The starting design is a 77-residue minibinder with three helices, modelled against a sequence from 30S ribosomal protein S1 of an unclassified Bacteroidota.

Target: MSKLTDAQKRYIEKLQPGQRATGVVKSFQDFGAFVSIGLISGLLHNKNIRWGRVEHPEHHLRLGQKIEIIILEVDKQNHRVSFGLKQLHQDPWEKFSLRHNSGDIISGTVLFKKPFGLIIQIVSGIEALLHVSELPEYNQSPNAIDHYHVDETYELKILELDKESKKLKVGFS

Starting binder: MTLEELRELFIEADDFVSDDGSEEARAELREIYERYVGPADRGRPELIDEGIEALEEYMERGRERYRRALDAWFNNN

Predicted starting complex, target first:
Amino acid sequence: MSKLTDAQKRYIEKLQPGQRATGVVKSFQDFGAFVSIGLISGLLHNKNIRWGRVEHPEHHLRLGQKIEIIILEVDKQNHRVSFGLKQLHQDPWEKFSLRHNSGDIISGTVLFKKPFGLIIQIVSGIEALLHVSELPEYNQSPNAIDHYHVDETYELKILELDKESKKLKVGFS
Amino acid sequence: MTLEELRELFIEADDFVSDDGSEEARAELREIYERYVGPADRGRPELIDEGIEALEEYMERGRERYRRALDAWFNNN
Repeated sequence: MSKLTDAQKRYIEKLQPGQRATGVVKSFQDFGAFVSIGLISGLLHNKNIRWGRVEHPEHHLRLGQKIEIIILEVDKQNHRVSFGLKQLHQDPWEKFSLRHNSGDIISGTVLFKKPFGLIIQIVSGIEALLHVSELPEYNQSPNAIDHYHVDETYELKILELDKESKKLKVGFS
Repeated sequence: MTLEELRELFIEADDFVSDDGSEEARAELREIYERYVGPADRGRPELIDEGIEALEEYMERGRERYRRALDAWFNNN
């Protein structure tokens, strides 16, 4: 099961959630990056890399990169550690939700085209969904999304904003 | 089940497959969209329940893949 030495196990058992460390990115998986803090390595899951969407961890991190991380969880029974990077930065939703409401007009840039709609960047760490049913061409063609392109910027109306679930839905007015 | 629930579950599955990165997983999800979710959005509400079931099964297989990959890494490192 474990290939850890007794020294490594004792090191893990002394770690506490909330401690900061400097880590080195060692490898990538679909779900995140494995980061070394010296004697041991742990998981930096995609959801903890940044505020906002992570399609591929290697879009945001490089092998050998030194990063400041925080310990999120220590599984002392199995000697596994999980890390966070985004937790060292303020959640952009706090400021955004105070400044915006449903009905507001905002500018957004297309990040990704998905079968169900467009993923729109509003500010760093906040993405909105423009569902295909909100596209003007939706009722005219099954290929309505083909009229829209990555990196293009549009003026959009907030249809739904929920801070608790971090849902931001937009459409054209 | 409602169309909104189907839409939300598909979005959740899309977030999950983005973590997976597998072309096979992405292709399977695209097929689920085209078979169930797209048609349900366009006037085929009878497909909502089947779409939700397909997505739930898809997500369960994905969680098992994740668990196995994580365990494999820690067992070798």

Helices 1 and 2 settle around the target's F116, with salt bridges to its R53, E55 and K114. Helix 3 lays aromatic and aliphatic side chains over target F31 and F34. All structures and binding outcomes here come from computation, and none has been measured.

## Variant 1: Y33F

Q: If you try Y33F in the binder, what predicted outcome would you anticipate?

A: A large decline. In helix 2, Y33 rests against target P115 and F116 and hydrogen-bonds to the P115 backbone. Phenylalanine lacks the hydroxyl for that bond, which may matter, but the variant cannot be placed reliably, so the cause is uncertain.

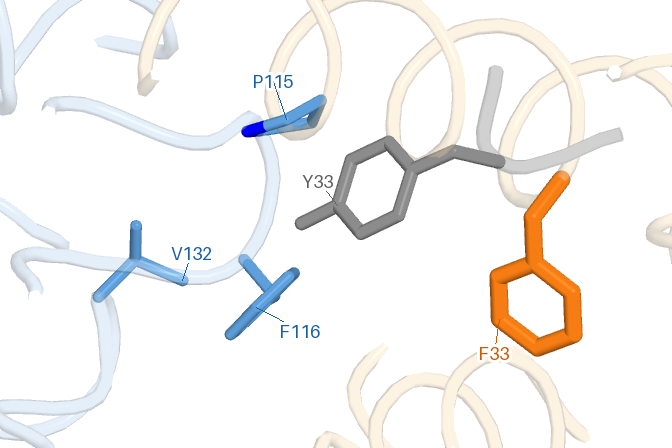
Y33F laid onto the earlier pose near target P115, F116 and V132, with the old side chain gray, the new one orange and target residues blue. Only one of the repeated predictions is pictured each time, with dashes for its possible hydrogen bonds; the discussion ignores those that don't recur across predictions.

## Variant 2: R7K and R30W

Q: After R7K and R30W, how well is the binder predicted to bind?

A: Better than before, and this becomes the running best. In helix 1, K7 gives up arginine's contact with target H131. In helix 2, W30 covers target K113, K114 and P115, where R30 has no lasting contact. A broad ring suits proline and lysine's hydrocarbon stem, but neither edit is isolated here. Notably, the gain comes despite losing binder Y33's hydrogen bond.

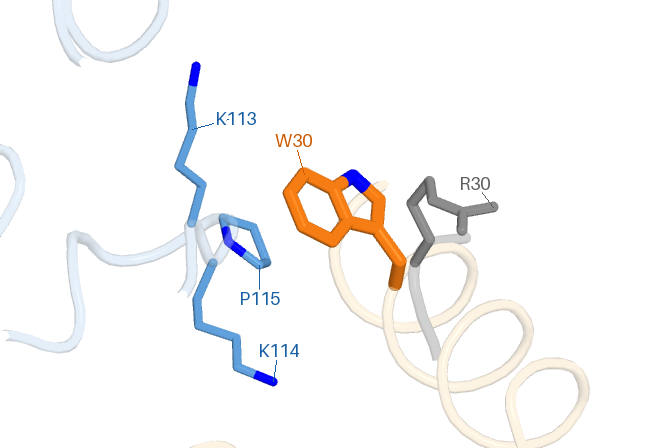
R30W beside target K113, K114 and P115.

## Variant 3: D20N

Q: Could D20N give the binder a tighter predicted hold?

A: Yes, and it joins the running best. Both residues hydrogen-bond from the end of helix 1 to target H45, so the contacts do not explain the gain. Perhaps a neutral amide sits more comfortably than an acid near target D30.

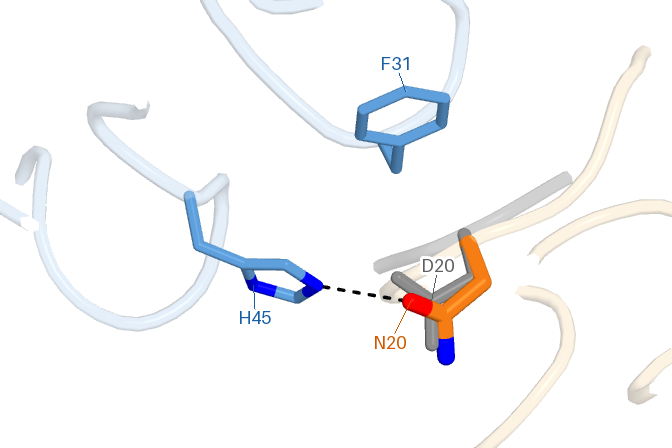
D20N with target F31 and H45.

## Variant 4: G21K and D71Q

Q: What would you expect G21K and D71Q to do to predicted binding?

A: It declines. Loop residue G21 only grazes target D30, whereas K21 leans on it and forms a salt bridge with target E55, but also approaches the like-charged R53. In helix 3, Q71 reduces a salt bridge with target R80 to a hydrogen bond. Either edit could be responsible.

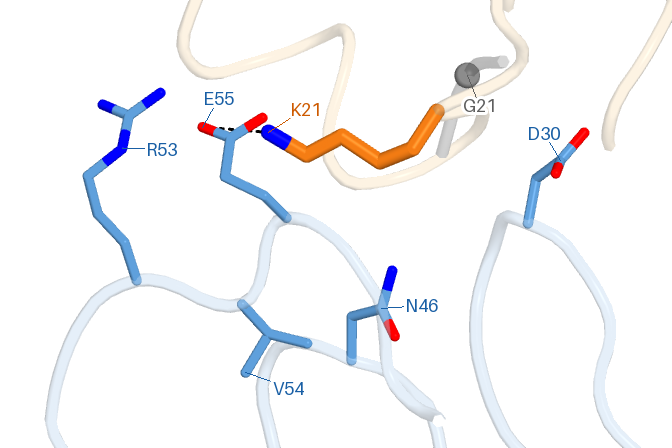
G21K among target D30, N46, R53 and E55.

## Variant 5: E23M

Q: How well does the binder bind in the model after E23M?

A: Less well than before. In helix 2, E23 both touches and hydrogen-bonds to target H56. Methionine keeps the touch but loses the bond, suggesting that this histidine prefers a polar partner.

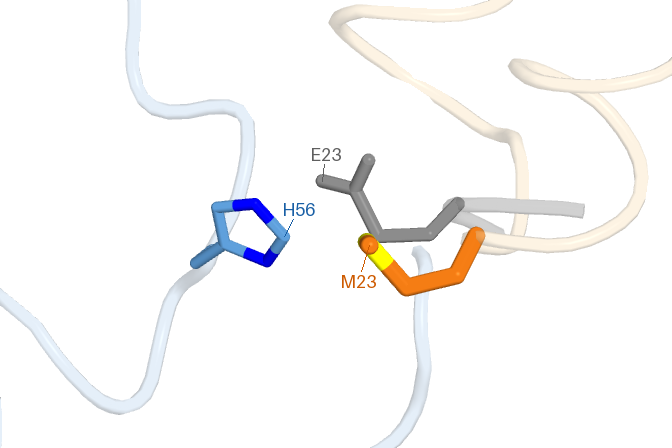
E23M next to target H56.

## Variant 6: I11L

Q: Could I11L tighten the modelled hold on the target?

A: No, the hold stays similar, and I11 is kept. Both isomers lie against target F116 from helix 1, so hydrophobic bulk seems to matter more than where the side chain branches.

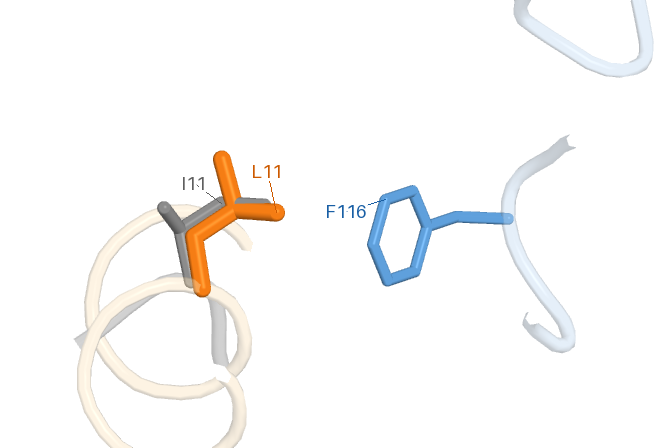
I11L against target F116.

## Variant 7: N20Q and Y66N

Q: If you try N20Q and Y66N, what predicted outcome would you anticipate?

A: A large decline. Q20 loses the hydrogen bond to target H45, and its backbone bonds to that of target F31 instead. In helix 3, Y66 spans target F31 and H45, while the smaller N66 reaches only F31. Both edits withdraw from H45, a plausible cause, though their shares are unknown.

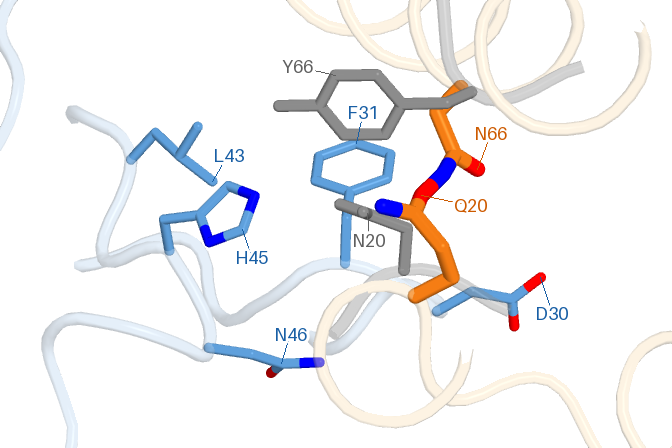
N20Q and Y66N around target F31, H45 and N46.

## Variant 8: E23M and F74M

Q: With E23M and F74M, how well is the binder expected to bind?

A: Much less well. M23 hardly reaches target H56, E23's hydrogen-bond partner. In helix 3, F74 fits against target F34, G42 and R80, but M74 retains only R80. Since E23M alone costs less, losing the aromatic ring probably adds to the damage.

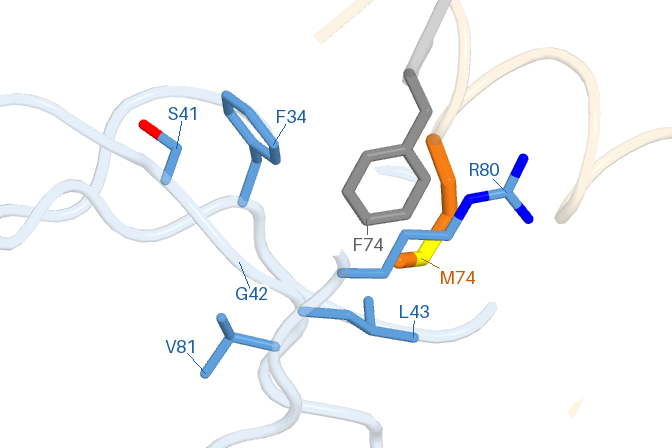
F74M near target F34, G42 and R80.

## Variant 9: G21A

Q: Could G21A give a tighter predicted hold?

A: No, a looser one. Alanine skims target D30 just as glycine does, but nearby, binder D19 loses its backbone hydrogen bond to target N46. The loop may need a shape that glycine adopts most easily.

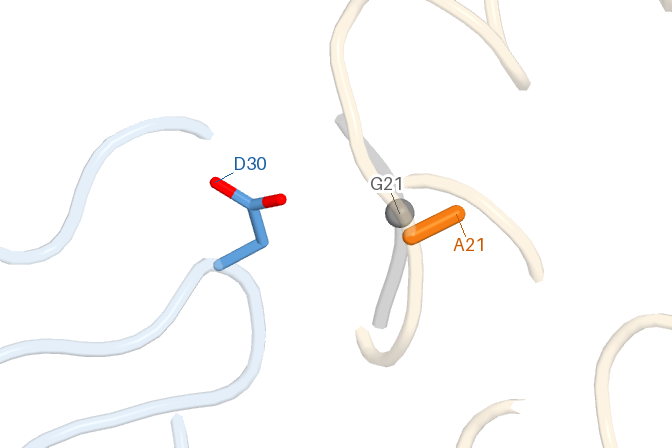
G21A beside target D30.

## Variant 10: F10M and E64Q

Q: What would you anticipate for computed binding with F10M and E64Q?

A: An improvement, and both edits enter the running best. In helix 1, M10 keeps phenylalanine's contact with target F116 but drops P115. Binder I11 now reaches target L129, and binder D15 pairs with target K167. Flexible methionine may let the helix settle, but E64Q could contribute too, although neither residue at that helix 3 position holds a target contact.

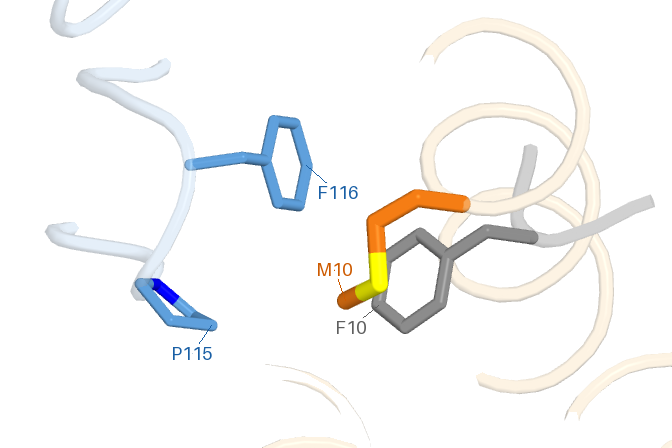
F10M with target P115 and F116.

## Variant 11: G21Y

Q: After G21Y, how well is the binder predicted to bind?

A: Much less well. Where glycine brushes target D30, tyrosine reaches over to target H56, and binder E23 loses its hydrogen bond there. The ring may intrude on that pairing while also restricting the loop, as other replacements for glycine would.

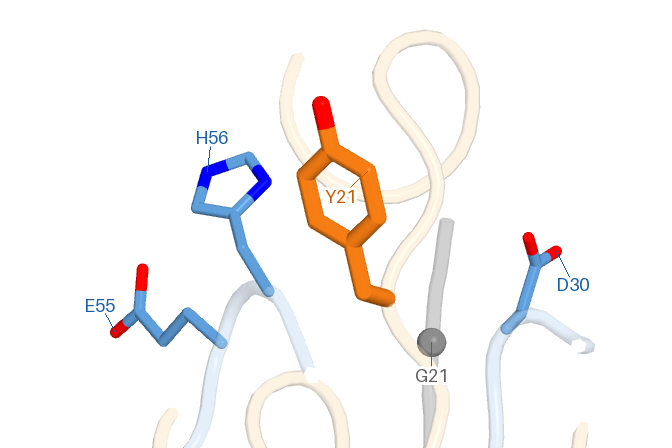
G21Y near target D30, E55 and H56.

## Variant 12: W30R

Q: Could W30R tighten the modelled hold?

A: No, it stays similar, and W30 remains. Arginine touches target P115 but gives up K113 and K114, while binder Y33 regains its hydrogen bond and binder E8 pairs with target K169. These gains may compensate, and tryptophan appears dispensable in this setting.

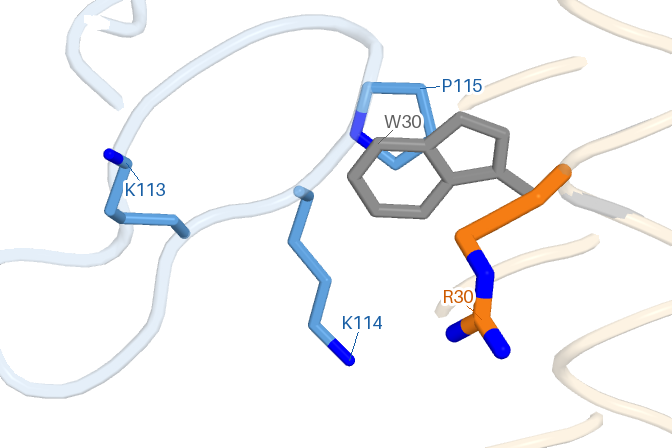
W30R beside target K113, K114 and P115.

## Variant 13: S18F and F74Y

Q: If you try S18F and F74Y, what predicted outcome would you anticipate?

A: A decline. In helix 1, F18 spreads across target R53, V54, E55, F112 and K114, but serine's hydrogen bond to R53 goes, as does binder D14's salt bridge to it. Y74 keeps phenylalanine's contacts with target F34 and R80. Disruption around R53 is a plausible cause, though a cost from the new hydroxyl cannot be excluded.

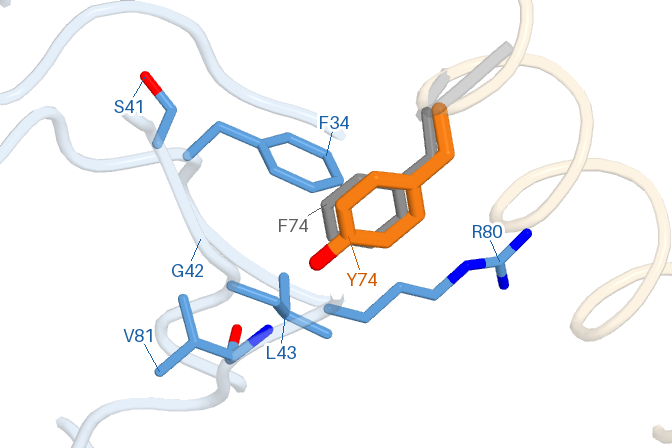
F74Y near target F34 and R80.

## Variant 14: W73L

Q: How well is the binder expected to bind after W73L?

A: About as well as before, and W73 stays. From helix 3, tryptophan lies on target F34 and S41, while leucine meets Q29, F31 and F34. Binder F74 also gains contact with target G42 and L43, so the patch seems able to rearrange around a smaller hydrophobic residue.

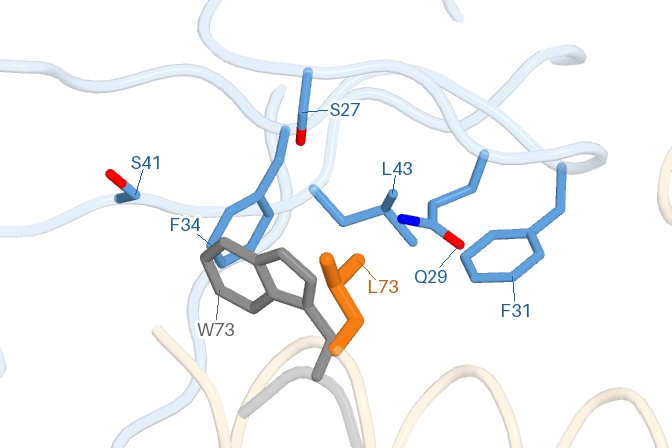
W73L among target Q29, F31, F34 and S41.

## Variant 15: R26L and D71S

Q: Could R26L and D71S give a tighter predicted hold?

A: No, a much looser one. In helix 2, R26 forms a salt bridge with target E55 and a hydrogen bond with H56, whereas leucine merely grazes K114. S71 loses aspartate's salt bridge to target R80. Each edit removes a charge pair, and their costs cannot be separated.

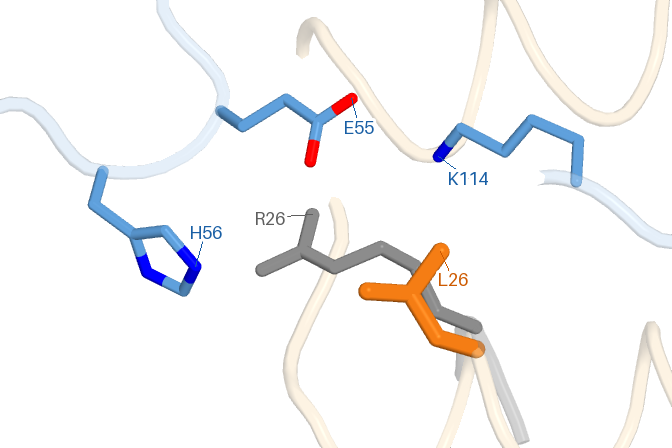
R26L near target E55, H56 and K114.

## Variant 16: I11L

Q: With M10 and Q64 now in place, what would you anticipate from I11L?

A: Essentially no change in predicted binding, so I11 stays. Leucine matches isoleucine's contacts with target F116 and L129, again suggesting that either shape fits.

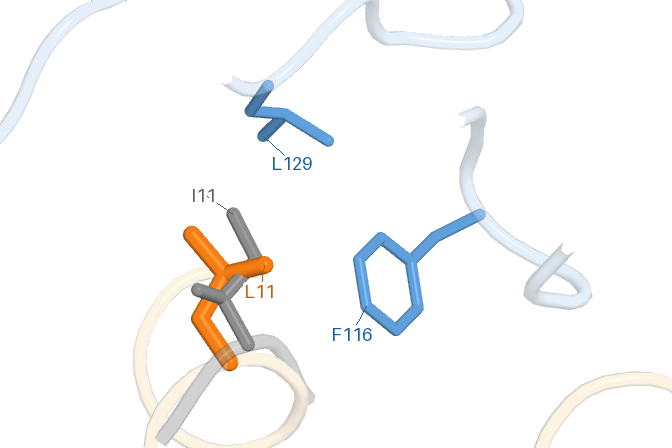
I11L against target F116 and L129.

## The final design

The best design is variant 10, carrying R7K, F10M, D20N, R30W and E64Q. It is predicted to bind far better than the start, with a confidently modelled interface.

Final binder: MTLEELKELMIEADDFVSDNGSEEARAELWEIYERYVGPADRGRPELIDEGIEALEEYMERGRQRYRRALDAWFNNN

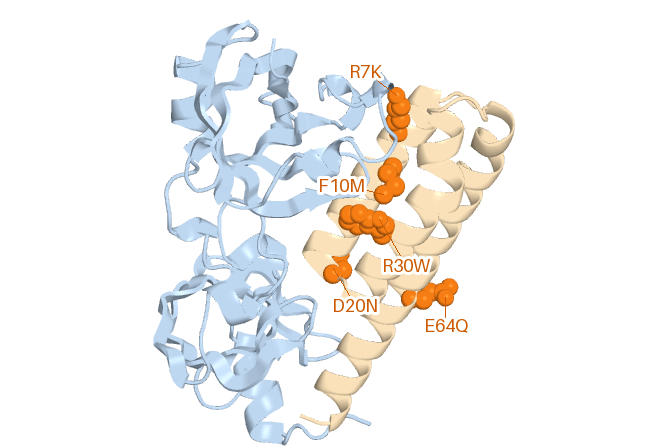
The whole final complex, with the target pale blue, the binder pale orange and side chains that differ from the start as orange spheres.

## What this target wants

The predictions favor hydrophobic cover on two patches. Around target P115 and F116, the binder uses M10, isoleucine or leucine at 11, Y33, and tryptophan or arginine at 30. Y33 is worth keeping over phenylalanine, even though its hydrogen bond comes and goes. Around target F31 and F34, it uses Y66, L70, F74, and tryptophan or leucine at 73.

Polar partners complete the interface: binder D14, D15 and S18 for target R53, neutral N20 for H45, E23 and R26 for the E55–H56 region, and D71 for R80. Support for N20 and E23 comes from single edits, while the others rest on paired edits or contacts alone.

The predictions argue against replacing binder G21, shrinking Y66 or F74, and trading hydrogen bonds or salt bridges for hydrophobic bulk, even when the new side chain touches more of the target.